Fitting a nanobody to a bacterial DNA-deoxyinosine glycosylase

A surface that mixes greasy side chains, charged groups and exposed backbone poses a chemical problem: a binder has to cover the nonpolar parts without stranding polar atoms away from water. This largely helical site on a bacterial DNA-deoxyinosine glycosylase presented all three, and the binder facing it was a nanobody.

Target sequence: MSTVTGFPPIANRHAIILILGSMPSIKSLQEQQYYAHPRNSFWPILTTLLAGKTDLDYEQRKSLLLENRIALWDVLNTCQRKGSLDSSIRNETTIVNDFNTFFKDYSGIEAVYFNGALAQQEYRKQVLPKLDKKFASIEHQRLPSTSPAMASLTREQKLRQWEVILEYL

Starting nanobody: QVQLQESGGGLVQPGGSLRLSCAASGSSISDYVNGWYRQVPGKERELVATITFLGRTKFADSARGRFTISRGNAKNTVYLQMNNLKPEDTAVYYCWSVTASPGFRRTWGQGTQVTVSS

Folding the sequences together gives this model.
């Protein structure tokens, strides 16, 4: 049993949208990079939509998000995991990030996009009930998970659905 | 595989307008994310505009408010309307197309020259 801690957000004061996953994968933790697994379609999708190319390194990817007024984070701050299996995150000891402080610090955010169902579920269960009413106007929408484990949609179908992030940008 | 051909470039005075066309063949542009890059002499290529499957758009800060991007699916063509042109807009303009299958492969056109000078 080991404690896993998520990453700090990638954000600046100009952010208009927030993209939330649930927790970094094992590969992401090993590389210390959001969505580091080579088969995860997050970066190919984002870089295509925002830059029209996919051959960007991680620092360029982070800069691309910030330049396009996108913040990136996860819902969970810490959790307990049995062994090293990515699918073994246990909810009984999860701690969510402090979104009241986050939205106060990044007050321009108008919309949240969840990368997958788990992120949306944890946010609804553990964040929304404690969220200050002054943040009630922030819109929320779930997008298909970019994880290769989410196989019910093709990468093309995911790309087509993810284009909605451009609505606020 | 899609093939792209730009046209509509030329010489124009500051404050003028040009409409660039990117004619596609071999595939429908409706299956791609499309856009424009430009290359100012001596500099790296930079994004100008993106248009998505449902017509959502993104513009570089230098183009916002002056340029619009559209597509005509019946003519299989992507357009860049450039208004209020400035000397800084002088560049070779390239259209591009990307689809997720296979592997988010990008296709470029050959480029068309836009020159803005008095």
């Amino acid at each position: 049993m080991s404690t896993v801690t998520g990453f700090p957000p990638i954000a600046n004061r100009h952010a208009i949208i927030l993209i939330l996953g649930s927790m970094p994968s094992i590969k992401s933790l090993q590389e210390q990079q959001y969505y580091a697994h080579p088969r995860n379609s997050f970066w190919p999708i984002l870089t295509t939509l925002l830059a029209g190319k996919t051959d960007l390194d991680y620092e360029q990817r982070k800069s691309l998000l910030l330049e396009n007024r996108i913040a990136l984070w996860d819902v969970l701050n810490t959790c307990q995991r049995k062994g090293s299996l990515d699918s073994s995150i246990r909810n009984e000891t999860t701690i969510v990030n402090d979104f009241n402080t986050f939205f106060k610090d990044y007050s321009g955010i108008e919309a949240v996009y969840f990368n997958g169902a788990l992120a949306q579920q944890e946010y609804r269960k553990q964040v929304l009930p404690k969220l200050d009413k002054k943040f009630a106007s922030i819109e929320h929408q779930r997008l298909p998970s970019t994880s290769p484990a989410m196989a019910s949609l093709t990468r093309e179908q995911k790309l087509r659905q993810w284009e909605v992030i451009l609505e606020y940008l | 595989q899609v093939q792209l051909q730009e046209s509509g470039g030329g010489l124009v005075q500051p404050g003028g307008s040009l409409r660039l066309s990117c004619a596609a063949s071999g595939s429908s542009i409706s299956d791609y994310v499309n856009g424009w890059y430009r290359q100012v002499p001596g500099k790296e290529r930079e994004l100008v505009a993106t248009i998505t499957f449902l017509g959502r758009t993104k513009f570089a800060d230098s183009a916002r408010g002056r340029f619009t991007i559209s597509r005509g699916n019946a003519k299989n063509t992507v357009y860049l309307q450039m208004n209020n042109l400035k000397p800084e807009d002088t560049a070779v303009y390239y259209c591009w197309s990307v689809t997720a299958s296979p592997g988010f492969r990008r296709t470029w056109g050959q480029g068309t020259q836009v020159t803005v000078s008095s």

Every structure and outcome here was computed from predictions of the binding interface, and none was measured. Residues are numbered sequentially along each chain, without an antibody numbering scheme. Substitutions always refer to the nanobody, and each trial was built on and compared with the best design so far, called the reference.

The first trial introduced p.Thr50Lys in CDR2, and predicted binding was sharply reduced. The threonine had only grazed target Leu49, and with lysine the nanobody could not be placed reliably. A long, charged side chain may have been hard to accommodate there. The starting design remained the reference.

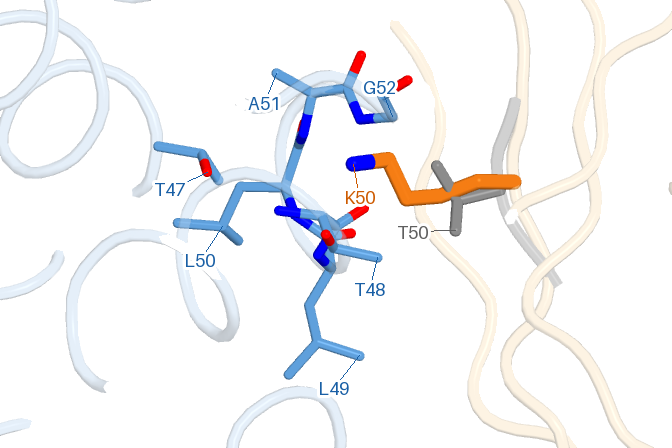
The p.Thr50Lys variant laid onto the reference pose, with the old side chain in gray, the new one in orange and target residues Thr47 to Gly52 in blue. Each close-up shows one of several predicted models, with close polar atoms joined by dashes; the discussion ignores those that don't recur across predictions.

Set against the reference, p.Leu54Asn with p.Arg56His gave an essentially flat computed outcome and was not kept. In CDR2, Asn54 retained the backbone hydrogen bond to target Glu163 and added one from its side chain. His56 still lay against target Glu163 and Glu167 but lacked arginine's salt bridges to them. A gain and a loss may have cancelled.

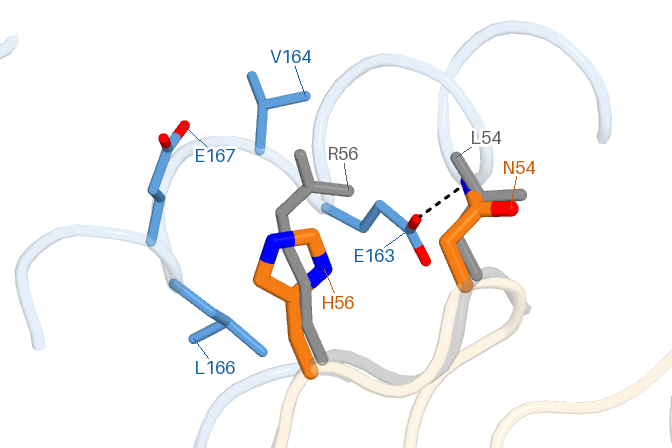
The substitutions p.Leu54Asn and p.Arg56His beside target Glu163, Val164, Leu166 and Glu167.

Introducing p.Phe53Tyr with p.Arg56Ile brought a steep decline in predicted binding. Like phenylalanine, the tyrosine in CDR2 rested on target Leu159 and Arg160, and it also touched Glu163. Isoleucine gave up the salt bridges and the contact with target Val164. Leaving those acids without a polar partner at position 56 was a plausible cost, although the tyrosine could have contributed.

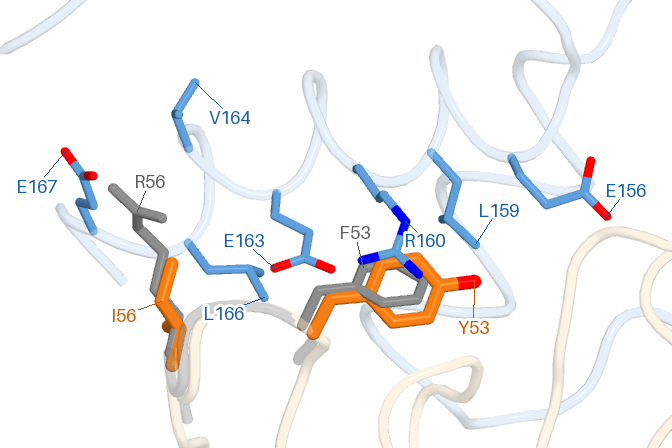
The substitutions p.Phe53Tyr and p.Arg56Ile near target Leu159, Arg160, Glu163 and Glu167.

Computationally, the nanobody carrying p.Phe53Ile and p.Phe104Leu bound far less favorably than the reference. Its Phe104, in CDR3, had nestled among target Pro44, Ile45, Thr54, Arg155 and Leu159. With both rings replaced by smaller aliphatic groups, no dependable pose emerged, suggesting that hydrophobicity alone was not enough at one or both positions.

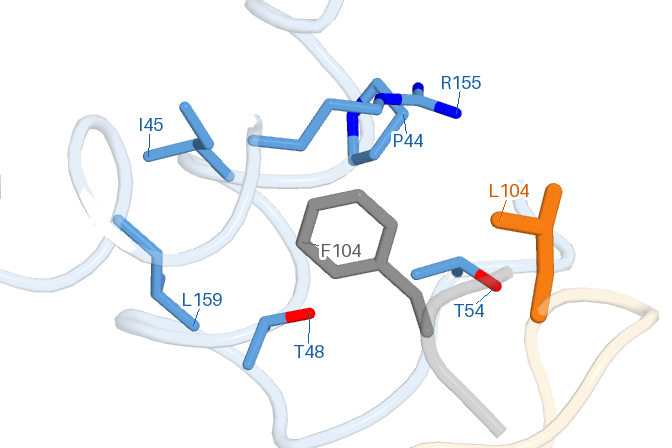
The p.Phe104Leu substitution laid onto the reference pose, among target Pro44, Ile45, Arg155 and Leu159.

After p.Phe53Ile with p.Phe104Ser, expected binding was greatly reduced. Serine offered almost nothing to cover the nonpolar patch around target Pro44 and Ile45. That was a likely liability, but the pose was uncertain and the two substitutions could not be separated.

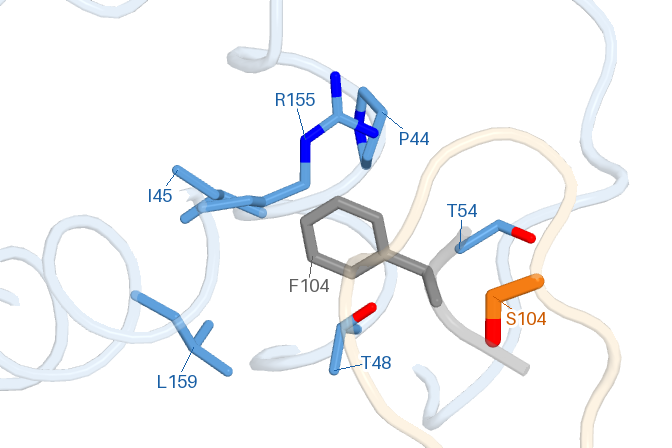
The p.Phe104Ser substitution with target Pro44, Ile45, Thr54 and Leu159.

For p.Phe53Pro with p.Arg106Lys, the computed outcome was strongly negative. The binder's Phe53 had hydrogen bonded through its backbone to target Glu163, and its Arg106, in CDR3, to the backbone of target Gly52. Proline has no amide hydrogen to donate and lysine has less reach than arginine, so either bond might have suffered, though no trustworthy pose was available to show it.

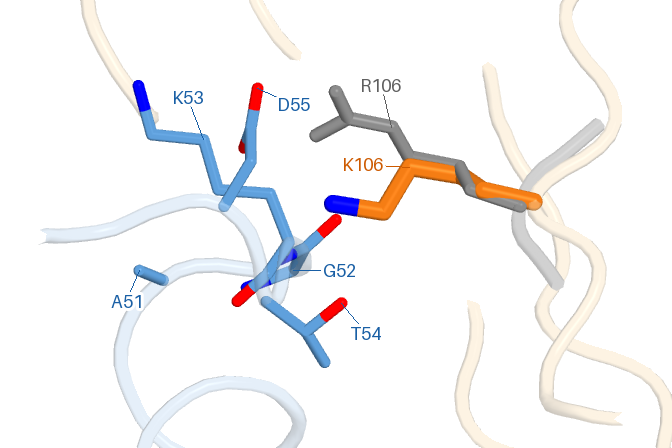
The p.Arg106Lys substitution laid onto the reference pose, beside target Ala51 to Asp55.

Introducing p.Phe104Trp gave an improvement in predicted binding. Tryptophan met the same target residues as phenylalanine, namely Pro44, Ile45, Thr54, Arg155 and Leu159, and its broader ring probably covered them more fully. Elsewhere, the binder's Ser30 gained a backbone hydrogen bond to target Arg160. This variant became the reference.

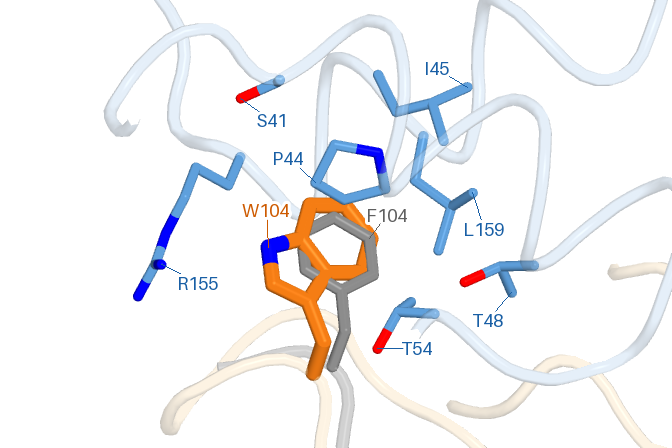
The p.Phe104Trp substitution among target Ser41, Pro44, Ile45, Arg155 and Leu159.

In the models, the binder carrying p.Val98Tyr bound much less favorably than the reference. This CDR3 valine had sat against target Thr48, whereas the tyrosine variant found no convincing placement. The long, rigid ring may have been too much for the space.

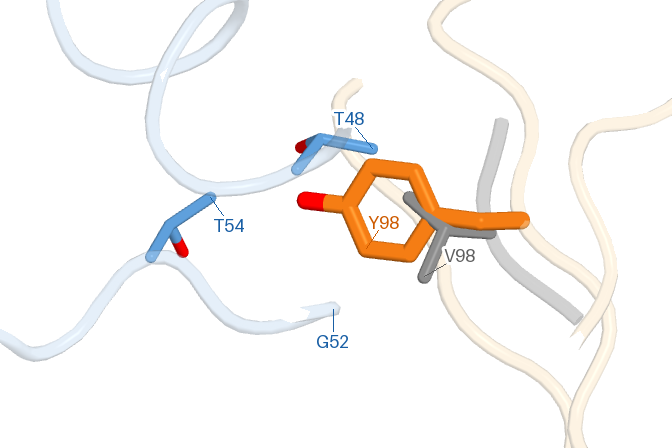
The p.Val98Tyr substitution beside target Thr48, Gly52 and Thr54.

Predicted binding after p.Phe53Leu with p.Arg56Gly fell steeply. Leucine preserved the contacts with target Leu159, Arg160 and Glu163, but glycine held none of arginine's, and backbone hydrogen bonds from CDR3 rearranged around target Arg155 and Glu156. The missing arginine side chain was the most visible loss, though not necessarily the only one.

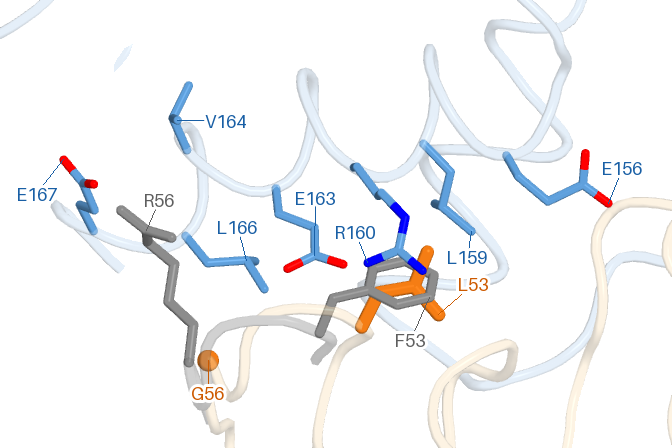
The substitutions p.Phe53Leu and p.Arg56Gly near target Leu159, Arg160, Glu163 and Glu167.

The computed comparison of p.Asp31Glu with the reference came out about level, so the aspartate stayed. From CDR1 it had formed a salt bridge with target Arg160, while glutamate merely brushed that residue and target Glu156. The bridge apparently contributed little, as often happens when water competes for the charges.

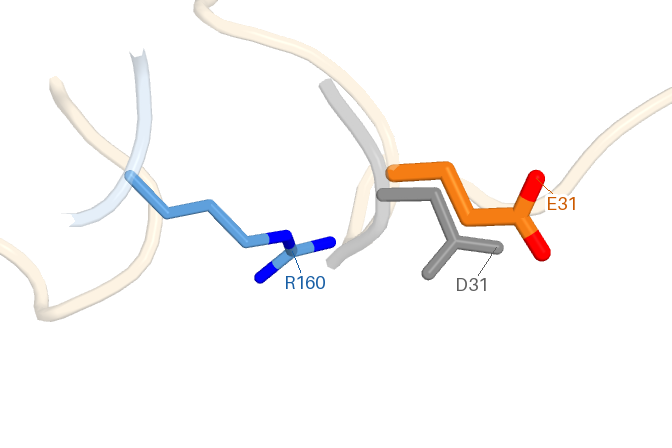
The p.Asp31Glu substitution beside target Arg160.

Introducing p.Leu54Ser with p.Ser101Ala improved modelled binding, and both entered the reference. Ser54 kept the backbone hydrogen bond to target Glu163 and traded leucine's packing for a side-chain hydrogen bond, a natural match for a carboxylate. In CDR3, position 101 only skimmed the target before and after. Serine at 54 was therefore the likelier contributor, but neither substitution was tested alone.

Other contacts shifted too. The binder's Asp31 lost its salt bridge and lay near the like-charged target Glu156, while its framework Tyr37 moved a hydrogen bond from the backbone of target Ala51 to that of Gly52. Binder Thr50 settled against target Leu49, and binder Lys58 left target Leu50.

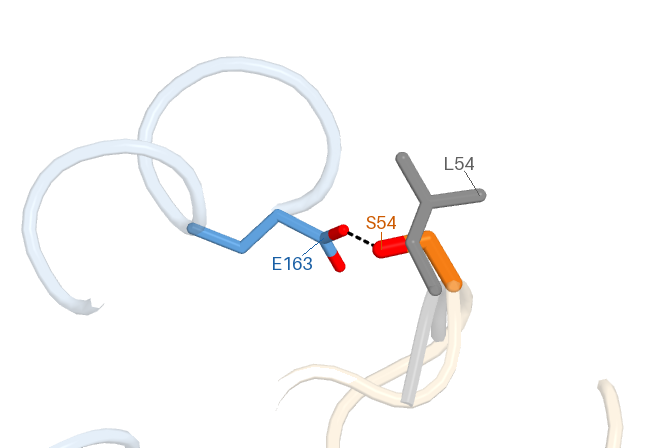
The p.Leu54Ser substitution beside target Glu163.

Computationally, the binder carrying p.Lys58His bound comparably to the reference, which stayed as it was. In CDR2, histidine kept lysine's hydrogen bond to target Asn68 and its contact with Leu166, and added packing against target Leu50 and Asn68. The binder's Asp31 also regained its salt bridge. These extra contacts did not explain the flat result.

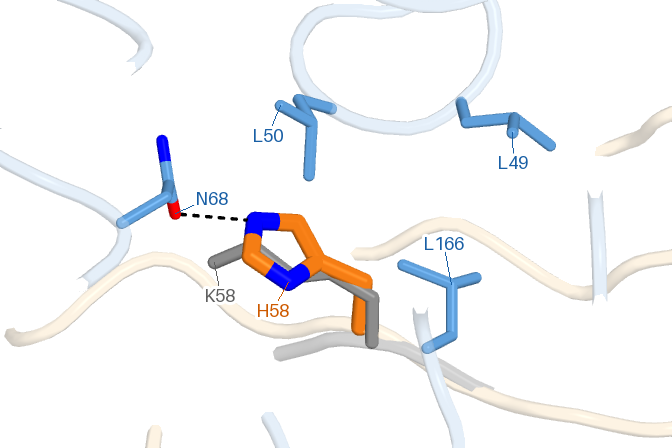
The p.Lys58His substitution among target Leu49, Leu50, Asn68 and Leu166.

Following p.Asp31Ser with p.Ser54Asp, predicted binding was much weaker. The first substitution removed a negative charge near target Glu156, but the second put one where serine had hydrogen bonded to target Glu163. Repulsion there was a reasonable suspect, although the variant had no reliable pose in which to check.

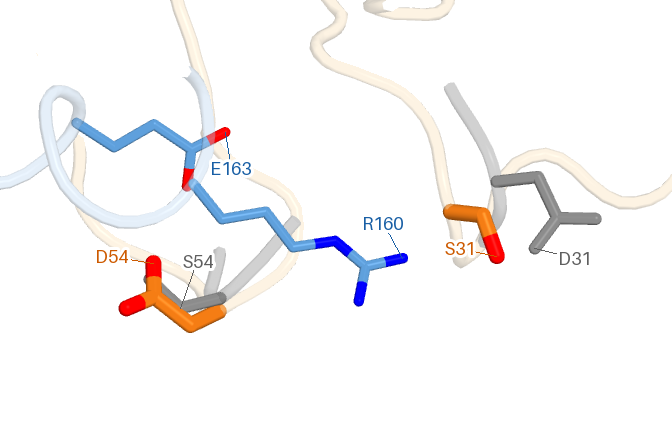
The substitutions p.Asp31Ser and p.Ser54Asp with target Arg160 and Glu163.

Against the reference, p.Phe53Leu with p.Trp104Phe had a heavily negative computed outcome. Both original rings had leaned on target Leu159, and shrinking them together left the docking uncertain. The result fitted the earlier preference for tryptophan at 104, without revealing the leucine's share.

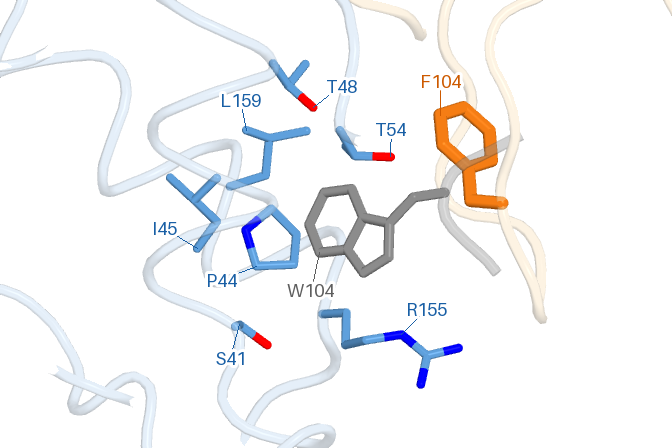
The p.Trp104Phe substitution laid onto the reference pose, among target Pro44, Ile45, Arg155 and Leu159.

Combining p.Lys58His with p.Val98Ile yielded better predicted binding, and both were carried forward. His58 made the contacts seen earlier, plus a hydrogen bond to the backbone of target Leu50. Ile98 kept valine's contact with target Thr48 and reached Gly52 as well. The binder's Tyr37 returned its hydrogen bond to target Ala51, and its Arg106 regained one to the backbone of target Gly52. Since histidine alone had been neutral, isoleucine's extra carbon probably made the difference, either by itself or in concert with the histidine.

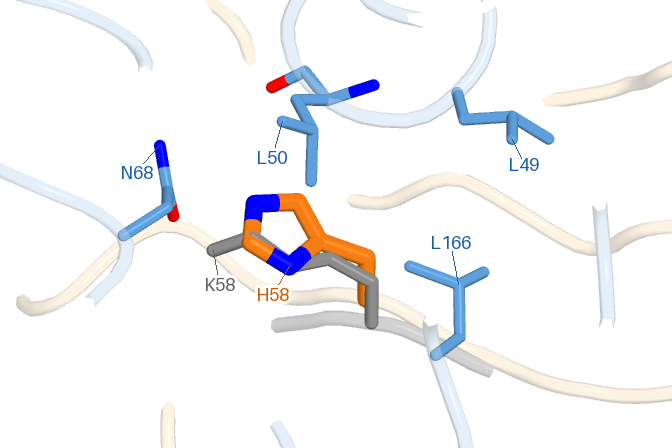
The p.Lys58His substitution with target Leu49, Leu50, Asn68 and Leu166.

As modelled, the nanobody carrying p.Thr50Gln and p.Arg106Glu bound far less favorably than the reference. Glutamine hydrogen bonded to the backbone of target Thr48 and Leu49 but lost threonine's packing against Leu49. Glutamate still touched target Lys53 but lost the bond to Gly52, presumably because a carboxylate cannot donate to a backbone carbonyl. Either change could have been responsible.

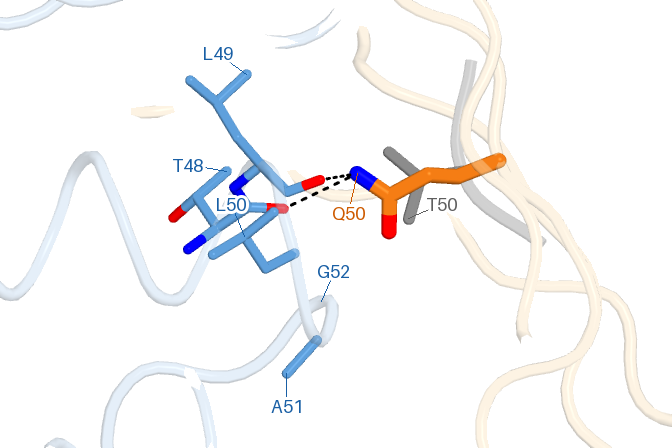
The p.Thr50Gln substitution beside target Thr48 to Gly52.

Expected binding after p.Arg56Tyr with p.Trp96Thr dropped sharply. Tyrosine spread across target Glu163, Val164, Leu166 and Glu167 without replacing the salt bridges. In CDR3, Trp96 had rested on target Gly52, whereas threonine made no lasting contact. Each substitution thus removed something potentially useful.

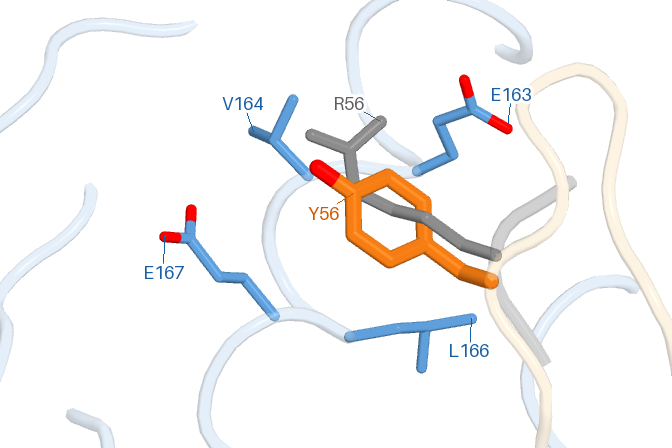
The p.Arg56Tyr substitution beside target Glu163, Val164, Leu166 and Glu167.

With p.Trp96Ser alone, the computed outcome was strongly negative. Serine lost the contact with target Gly52, and the binder's Ser30, Val33 and Thr50 also lost interactions. Glycine leaves its backbone open to a flat ring, so the tryptophan may have both covered that loop and steadied the wider interface.

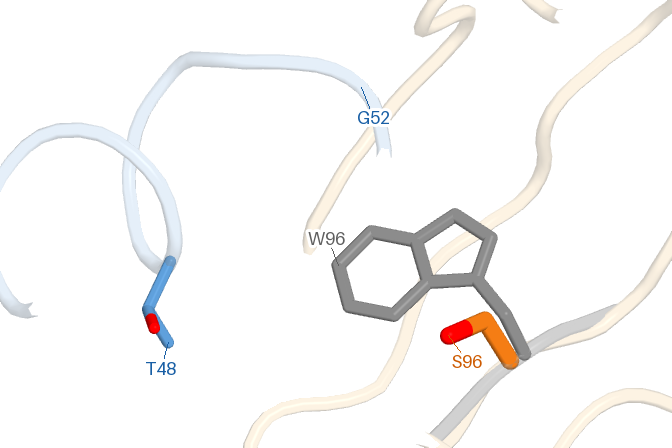
The p.Trp96Ser substitution beside target Thr48 and Gly52.

The best design overall carried p.Leu54Ser, p.Lys58His, p.Val98Ile, p.Ser101Ala and p.Phe104Trp. Its interface was modelled with confidence, and it was predicted to bind far better than the starting nanobody.

Final sequence: QVQLQESGGGLVQPGGSLRLSCAASGSSISDYVNGWYRQVPGKERELVATITFSGRTHFADSARGRFTISRGNAKNTVYLQMNNLKPEDTAVYYCWSITAAPGWRRTWGQGTQVTVSS

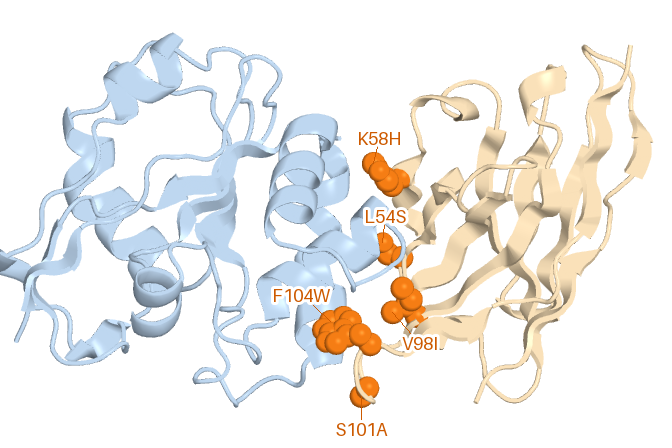
The whole final complex, with the target in pale blue, the binder in pale orange and the side chains that differ from the start as orange spheres.

For this target, the predictions favored aromatic rings at the main packing sites: tryptophan at binder position 104 over target Pro44, Ile45 and Leu159, and tryptophan at 96 against target Gly52. Phenylalanine at 53 also looked worth keeping, since every variant without it fared far worse, although each carried a second substitution. At binder position 98 they favored isoleucine, accompanied by histidine at 58.

Facing target Glu163 and Glu167, they favored a small, neutral hydrogen bond donor at binder position 54 and arginine at 56, although histidine at 56 was tolerated alongside asparagine at 54. The target backbone from Leu49 to Gly52 was met by hydrogen bonds from the binder's Tyr37, Thr50, His58 and Arg106, while the salt bridge from position 31 appeared dispensable. The predictions argued against shrinking the aromatic anchors, against lysine at 50 or tyrosine at 98 and, less certainly because they came in pairs with other changes, against acidic side chains at 54 and 106.